A binder at this site had to cover exposed β-strands rich in threonine, bordered by loops carrying glutamates and a few hydrophobic side chains. The chemical problem was to bury nonpolar surface while giving the polar groups partners in place of water. The target was an (S)-ureidoglycine aminohydrolase cupin domain-containing protein from Saccharomycetales. All structures were generated by a model, and all effects on binding were predicted from them rather than measured.

Target sequence: MPLTYKKRSEAYEVTPPQIAPNSFLGDVIASETSKEEQITGGFYKVIPGEPLTYTYGYDELKIVLEVNNGTFTVTDEEGTTVDAKPGDVLYFKKGSTITFKVEGGEDAYAYNFYAGKKYFGQV

Starting design, a 64-residue minibinder: QPPLTEEMVRLAEKNYNWRMKLMEEKGRKAKPEEKEEYAEEKREQREIFEEMMRRYAERKRRRQ

In silico complex, binder last:
Amino acid sequence: MPLTYKKRSEAYEVTPPQIAPNSFLGDVIASETSKEEQITGGFYKVIPGEPLTYTYGYDELKIVLEVNNGTFTVTDEEGTTVDAKPGDVLYFKKGSTITFKVEGGEDAYAYNFYAGKKYFGQV
Amino acid sequence: QPPLTEEMVRLAEKNYNWRMKLMEEKGRKAKPEEKEEYAEEKREQREIFEEMMRRYAERKRRRQ
């Protein structure tokens, strides 16, 4: 089928698995192509504590869906820092090193959808 | 603050170690056909991490 559909309950509401102490990331949908051509989408959650510093092996777009009870900052390897808010769109170039950080109380978090030129399951 | 600080590199290495452990654990429990997928991911993650470390070393030399 040309259209692949994921309900909210199969996507937005699925708890992303933990991939670092304070970061949770889970792929939910991907194109049916070779690994080299695949586009994969999923959800990323980050909570307060030790930040995630990640080096991209692929190009990725991200839209911020929620920032609750705190602040969400995204810093690149050149020191550029943005205070990311719901509705903001971010592009991460292959080869960049990015730090994701949430500050706030116990209930603080940021939640994102991403789409990257990566294969399904690639971290 | 200079790019790719010692703190950023330390955090990147911790994340790398976390991901390697996670993939190793998943590979132990995986079906035979899935084990090769985890092995490929580990190799790719190592290459990405090593390239980041090379860039850090180069930038550090330039600042000196």

The binder met the target with an N-terminal loop and two helices. Each mutant was made from the best design so far, called the parent, and its substitutions were carried forward only if it improved on that parent.

The first mutant, N15→L/L22→N, altered helix 1, where N15 rested against target L52 and L22 grazed target Q18 and I19. Its predicted binding was weaker than the parent's. No reliable pose emerged, so contacts could not explain the loss or assign it to either substitution.

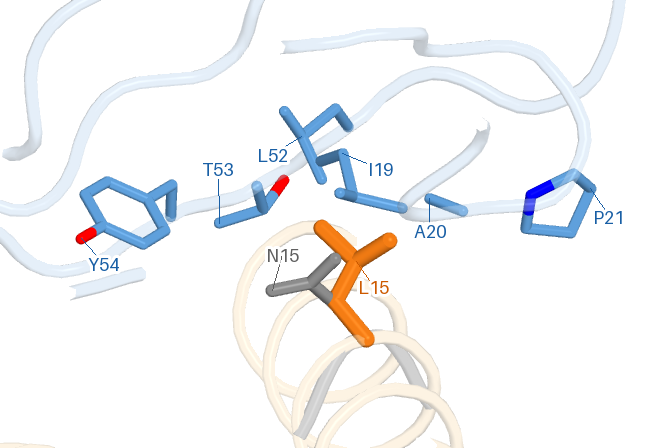
N15→L near target I19 to P21 and L52 to Y54, with the mutant laid onto the parent's pose, the old side chain gray, the new one orange and target residues blue. Dashes in these pictures mark polar contacts in a single prediction; a bond that most other predictions lack is treated as absent in the text.

E44→D shortened a helix 2 side chain that hydrogen-bonded to target Y119. Predicted affinity was neither raised nor lowered. D44 held no steady contact, while binder M8 gained one with target E77. The hydrogen bond was probably either of little value or offset by the new packing.

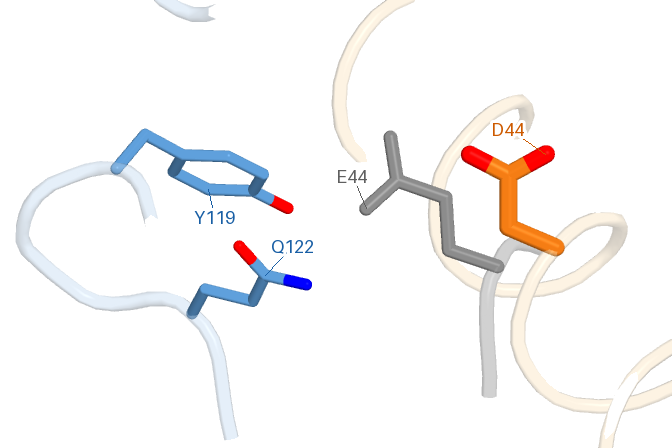
E44→D beside target Y119 and Q122.

R10→T replaced a helix 1 arginine that formed a salt bridge with target E50. The computed effect on binding was neutral. The mutant could not be placed with confidence, but the result suggested that this ion pair was dispensable.

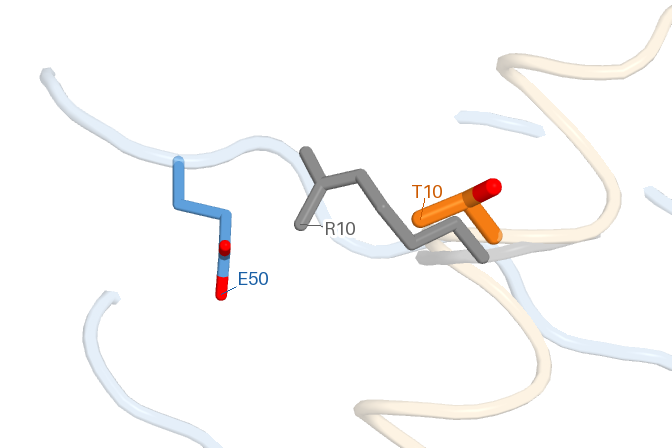
R10→T beside target E50.

E44→K/R55→D reversed two charges on helix 2. E44 bonded to target Y119, while R55 paired with target E77 and hydrogen-bonded to the backbone of target G95. The mutant was predicted to bind about as strongly as the parent. Its pose was uncertain, leaving unexplained why an aspartate was tolerated where arginine had faced an acidic loop.

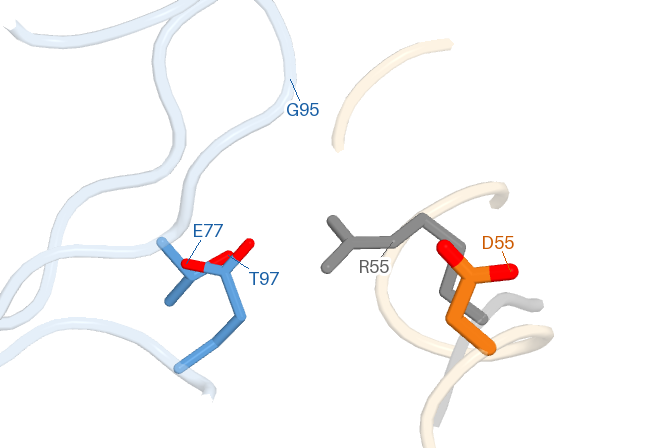
R55→D with target E77, G95 and T97.

In I48→V/R59→K, also on helix 2, the original isoleucine lay against target T55 and G57, and the arginine formed a salt bridge with target E78. Modelled affinity was essentially unchanged. V48 kept the same neighbors, whereas K59 only brushed target E77. A smaller branched residue apparently sufficed, and the salt bridge seemed inessential.

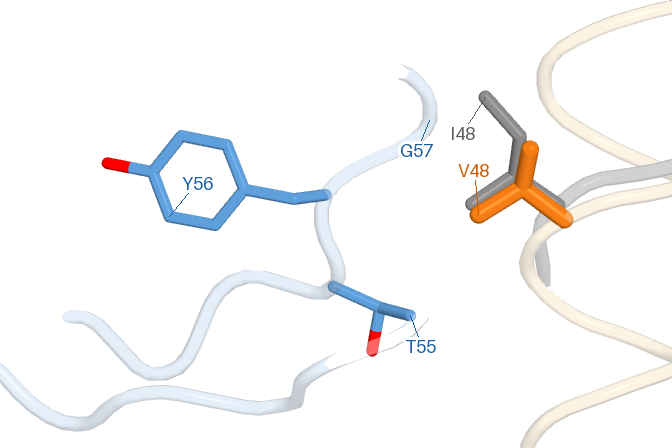
I48→V with target T55, Y56 and G57.

K26→Q changed a helix 1 lysine that had no steady contact with the target. The predicted effect was strongly favorable, and this mutant became the parent. Q26 lay against target Y119 and hydrogen-bonded both to it and to the backbone of target G121. A neutral amide can donate and accept hydrogen bonds, which probably suited this loop better than lysine's charged amine. The pose also shifted: binder Q1 reached target T75 and T81, binder W18 left target A20 and P21 and met V123, and binder E41 lost its hydrogen bond to target Y119.

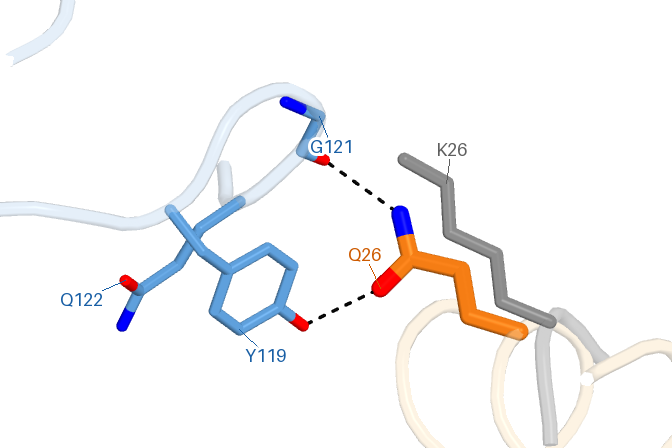
K26→Q with target Y119, G121 and Q122, the old binder laid onto the new pose.

L4→R/M52→L combined loop and helix 2 substitutions. L4 lay against target E77 and shared a backbone hydrogen bond with it, while M52 lightly touched target T55 and T97. Predicted binding was far weaker than in the parent. Binder L52 contacted target T97, but R4 found no stable partner, and binder Q1 lost target T75, G79 and T81. Release of the N-terminal loop was a likely cause, although the substitutions were not tested separately.

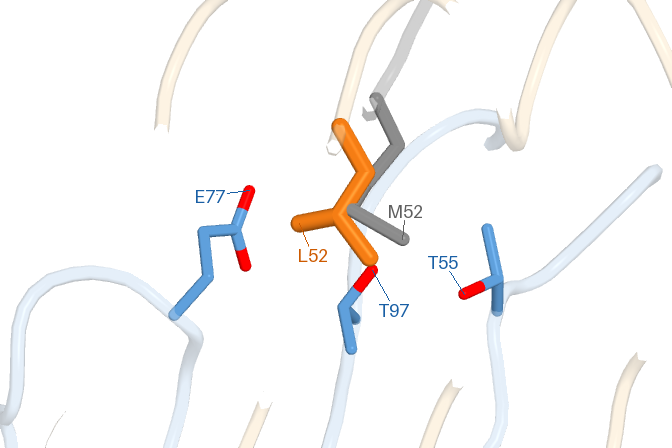
M52→L with target T55, E77 and T97.

F49→H exchanged a helix 2 ring that sat against target T55. Computed affinity fell sharply. H49 made no lasting contact, and binder Q1 and W18 lost some packing, despite gains at binder L4 and Q45. The smaller, more polar imidazole was probably a poor cover for the threonine's methyl group.

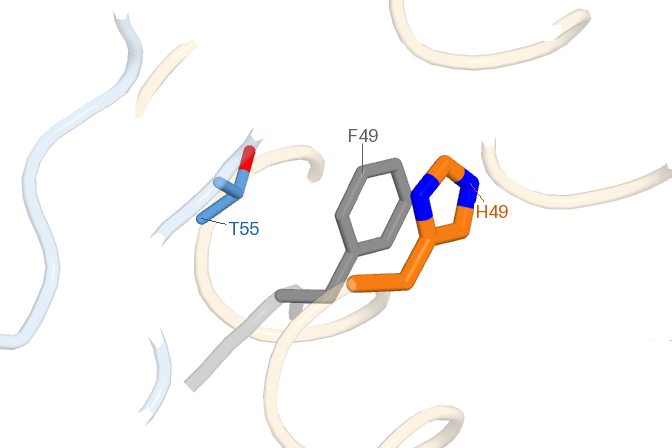
F49→H beside target T55.

L11→V/E41→R involved both helices, with L11 touching target E50 and P51, and E41 touching target Y119. The predicted effect was strongly detrimental. In a shifted pose, V11 met target P51 and T53, R41 met target G121, and binder Q1 lost its packing. The shorter side chain, the reversed charge or both may have unseated the binder.

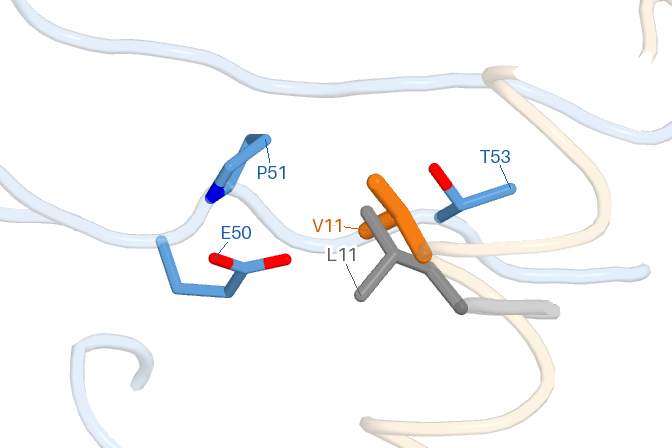
L11→V with target E50, P51 and T53.

E41→M changed only the helix 2 glutamate lying against target Y119. This mutant was expected to bind far more weakly than the parent. M41 still touched that tyrosine, but the pose moved and binder Q1 lost target T75, G79 and T81. Local contacts did not explain the size of the loss, though the carboxylate may have helped orient the binder.

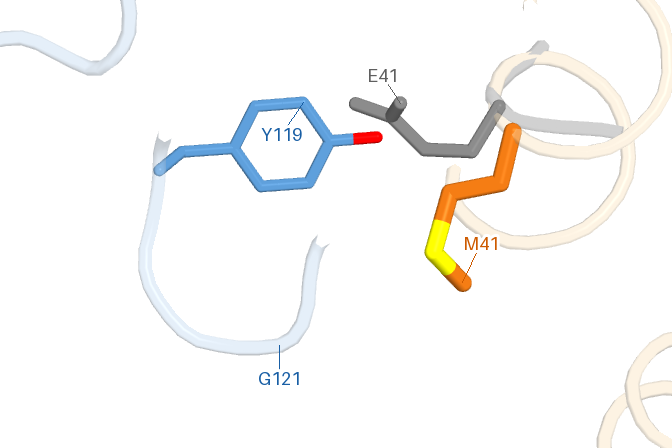
E41→M with target Y119 and G121, the old binder laid onto the new pose.

L4→F/M52→F placed aromatic rings where L4 held target E77 and M52 skimmed target T55 and T97. Predicted affinity was raised, and both substitutions were carried forward. F4 preserved the packing and backbone bond with target E77, and F52 settled against target E77 and T97. Binder P3, M8 and M23 also gained contacts, while Q1 and W18 lost some. The broad rings plausibly covered the nonpolar parts of the glutamate and threonine more fully, but neither could be credited alone.

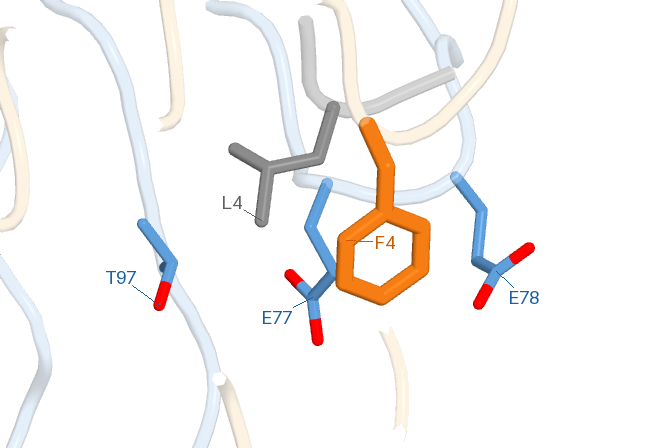
L4→F with target E77, E78 and T97.

F4→V/N15→S reduced the loop residue on target E77 and a helix 1 residue in marginal contact with target L52, T53 and Y54. The modelled effect on binding was highly unfavorable. V4 retained the contacts with target E77, and S15 bonded to the backbone of target T53. However, binder Q1 lost its backbone bond to target G79, and binder R55 lost its packing on target E77 and its salt bridge to E78. Bulk at position 4 may have supported these interactions, although S15 could also have contributed to the loss.

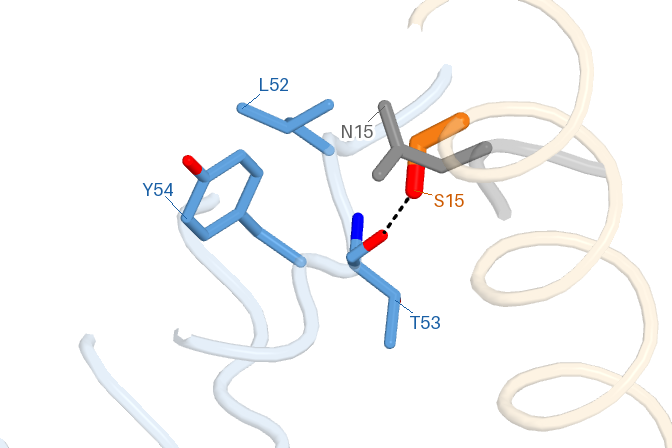
N15→S with target L52, T53 and Y54.

In Q1→D/L22→F, the original terminal glutamine touched target G79 and shared a backbone hydrogen bond with it, while L22 on helix 1 contacted target V123. Predicted binding was about as strong as in the parent. Both new residues kept those contacts, D1 added a hydrogen bond to target T81, and binder E41 regained one to target Y119. These bonds perhaps did little more than replace bonds to water.

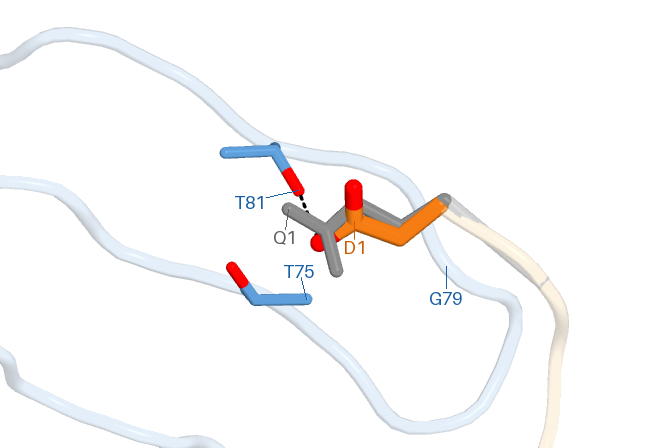
Q1→D with target T75, G79 and T81.

F4→K/R55→F replaced the loop ring on target E77 and the helix 2 arginine that paired with target E77 and E78. Computed affinity was greatly lowered. F55 lay against both glutamates but could not pair with their charges, K4 had no steady contact, and binder Q1 left target G79 for K101. As with arginine, a cation at position 4 appeared to dislodge the loop despite the nearby acids, though the lost salt bridges may also have mattered.

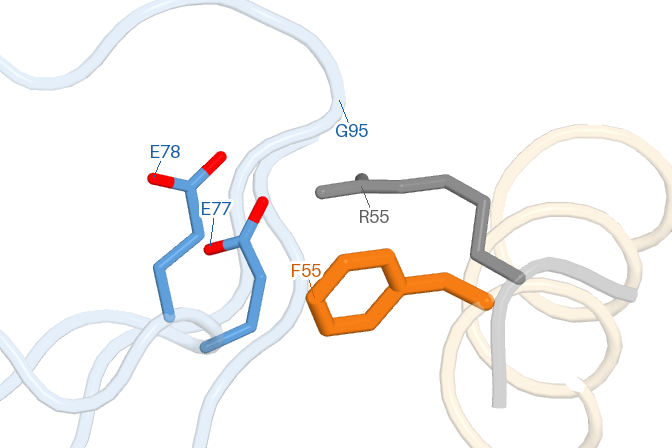
R55→F with target E77, E78 and G95.

R19→Q/L22→Q put two amides on helix 1. R19 had contacted target Y54 and V123 and hydrogen-bonded to the backbone of target T55, while L22 touched target V123. The predicted effect was favorable, and the mutant became the parent. Q19 kept the backbone bond, and both glutamines lay against target V123. Binder F4 gained target T53, T75 and D76, as Q1, P3 and M8 gave up some contacts. The glutamines may have let the binder seat better, but their separate contributions were unresolved.

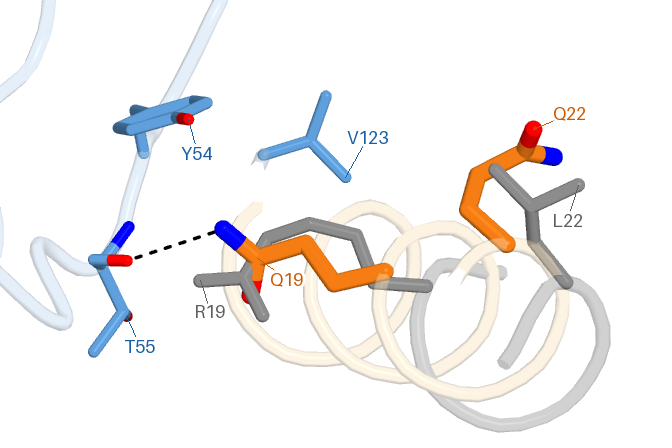
R19→Q/L22→Q with target Y54, T55 and V123.

L11→T replaced the helix 1 leucine resting on target E50 and P51. Predicted binding was weaker than in the parent. T11 contacted target L52 and T53 instead. Like valine before it, this short β-branched residue probably lacked the reach to cover both loop residues.

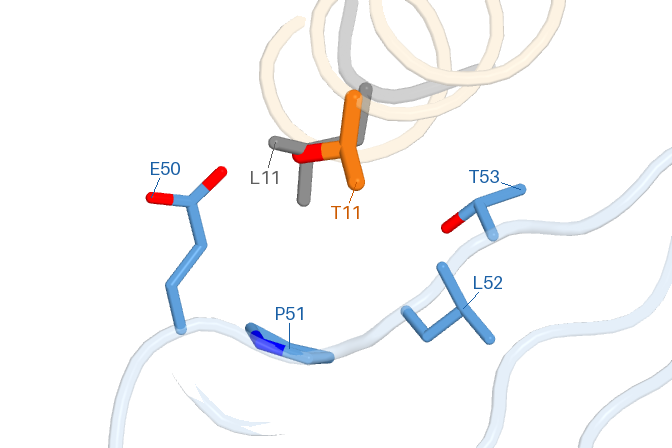
L11→T with target E50, P51, L52 and T53.

The best design overall carried L4→F/R19→Q/L22→Q/K26→Q/M52→F. It had a confidently modelled interface and was predicted to bind far better than the starting design.

Final sequence: QPPFTEEMVRLAEKNYNWQMKQMEEQGRKAKPEEKEEYAEEKREQREIFEEFMRRYAERKRRRQ

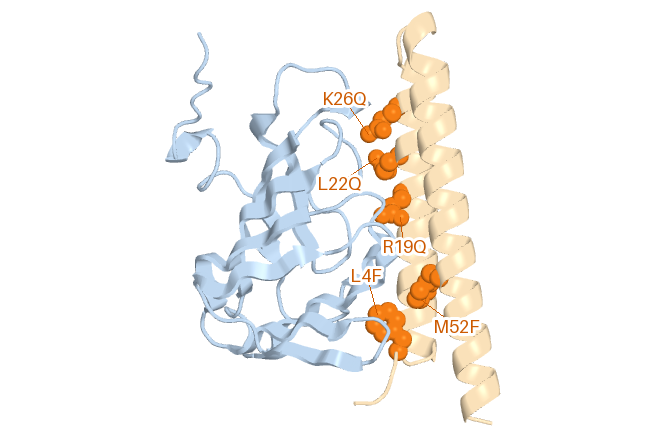
The final complex, with the target pale blue, the binder pale orange and the side chains that differ from the start as orange spheres.

Taken together, the predictions favored neutral amides along helix 1 and broad nonpolar side chains over the target's threonines and glutamates. The clearest preference was for glutamine at binder position 26, bonding to target Y119 and the G121 backbone. Glutamines at 19 and 22 were favored as a pair beside target V123, with binder N15, Q19 and Q45 all bonding to the backbone of target T55. Phenylalanines at 4 and 52, also favored as a pair, covered the patch around target E77 and T97. The predictions further supported keeping leucine at 11, glutamate at 41 and phenylalanine at 49, whereas the changes tried at 10, 44, 48 and 59 made little difference in the starting design. They argued against threonine at 11, methionine at 41 and histidine at 49 and, on the less certain evidence of double mutants, against a small or positively charged residue at position 4.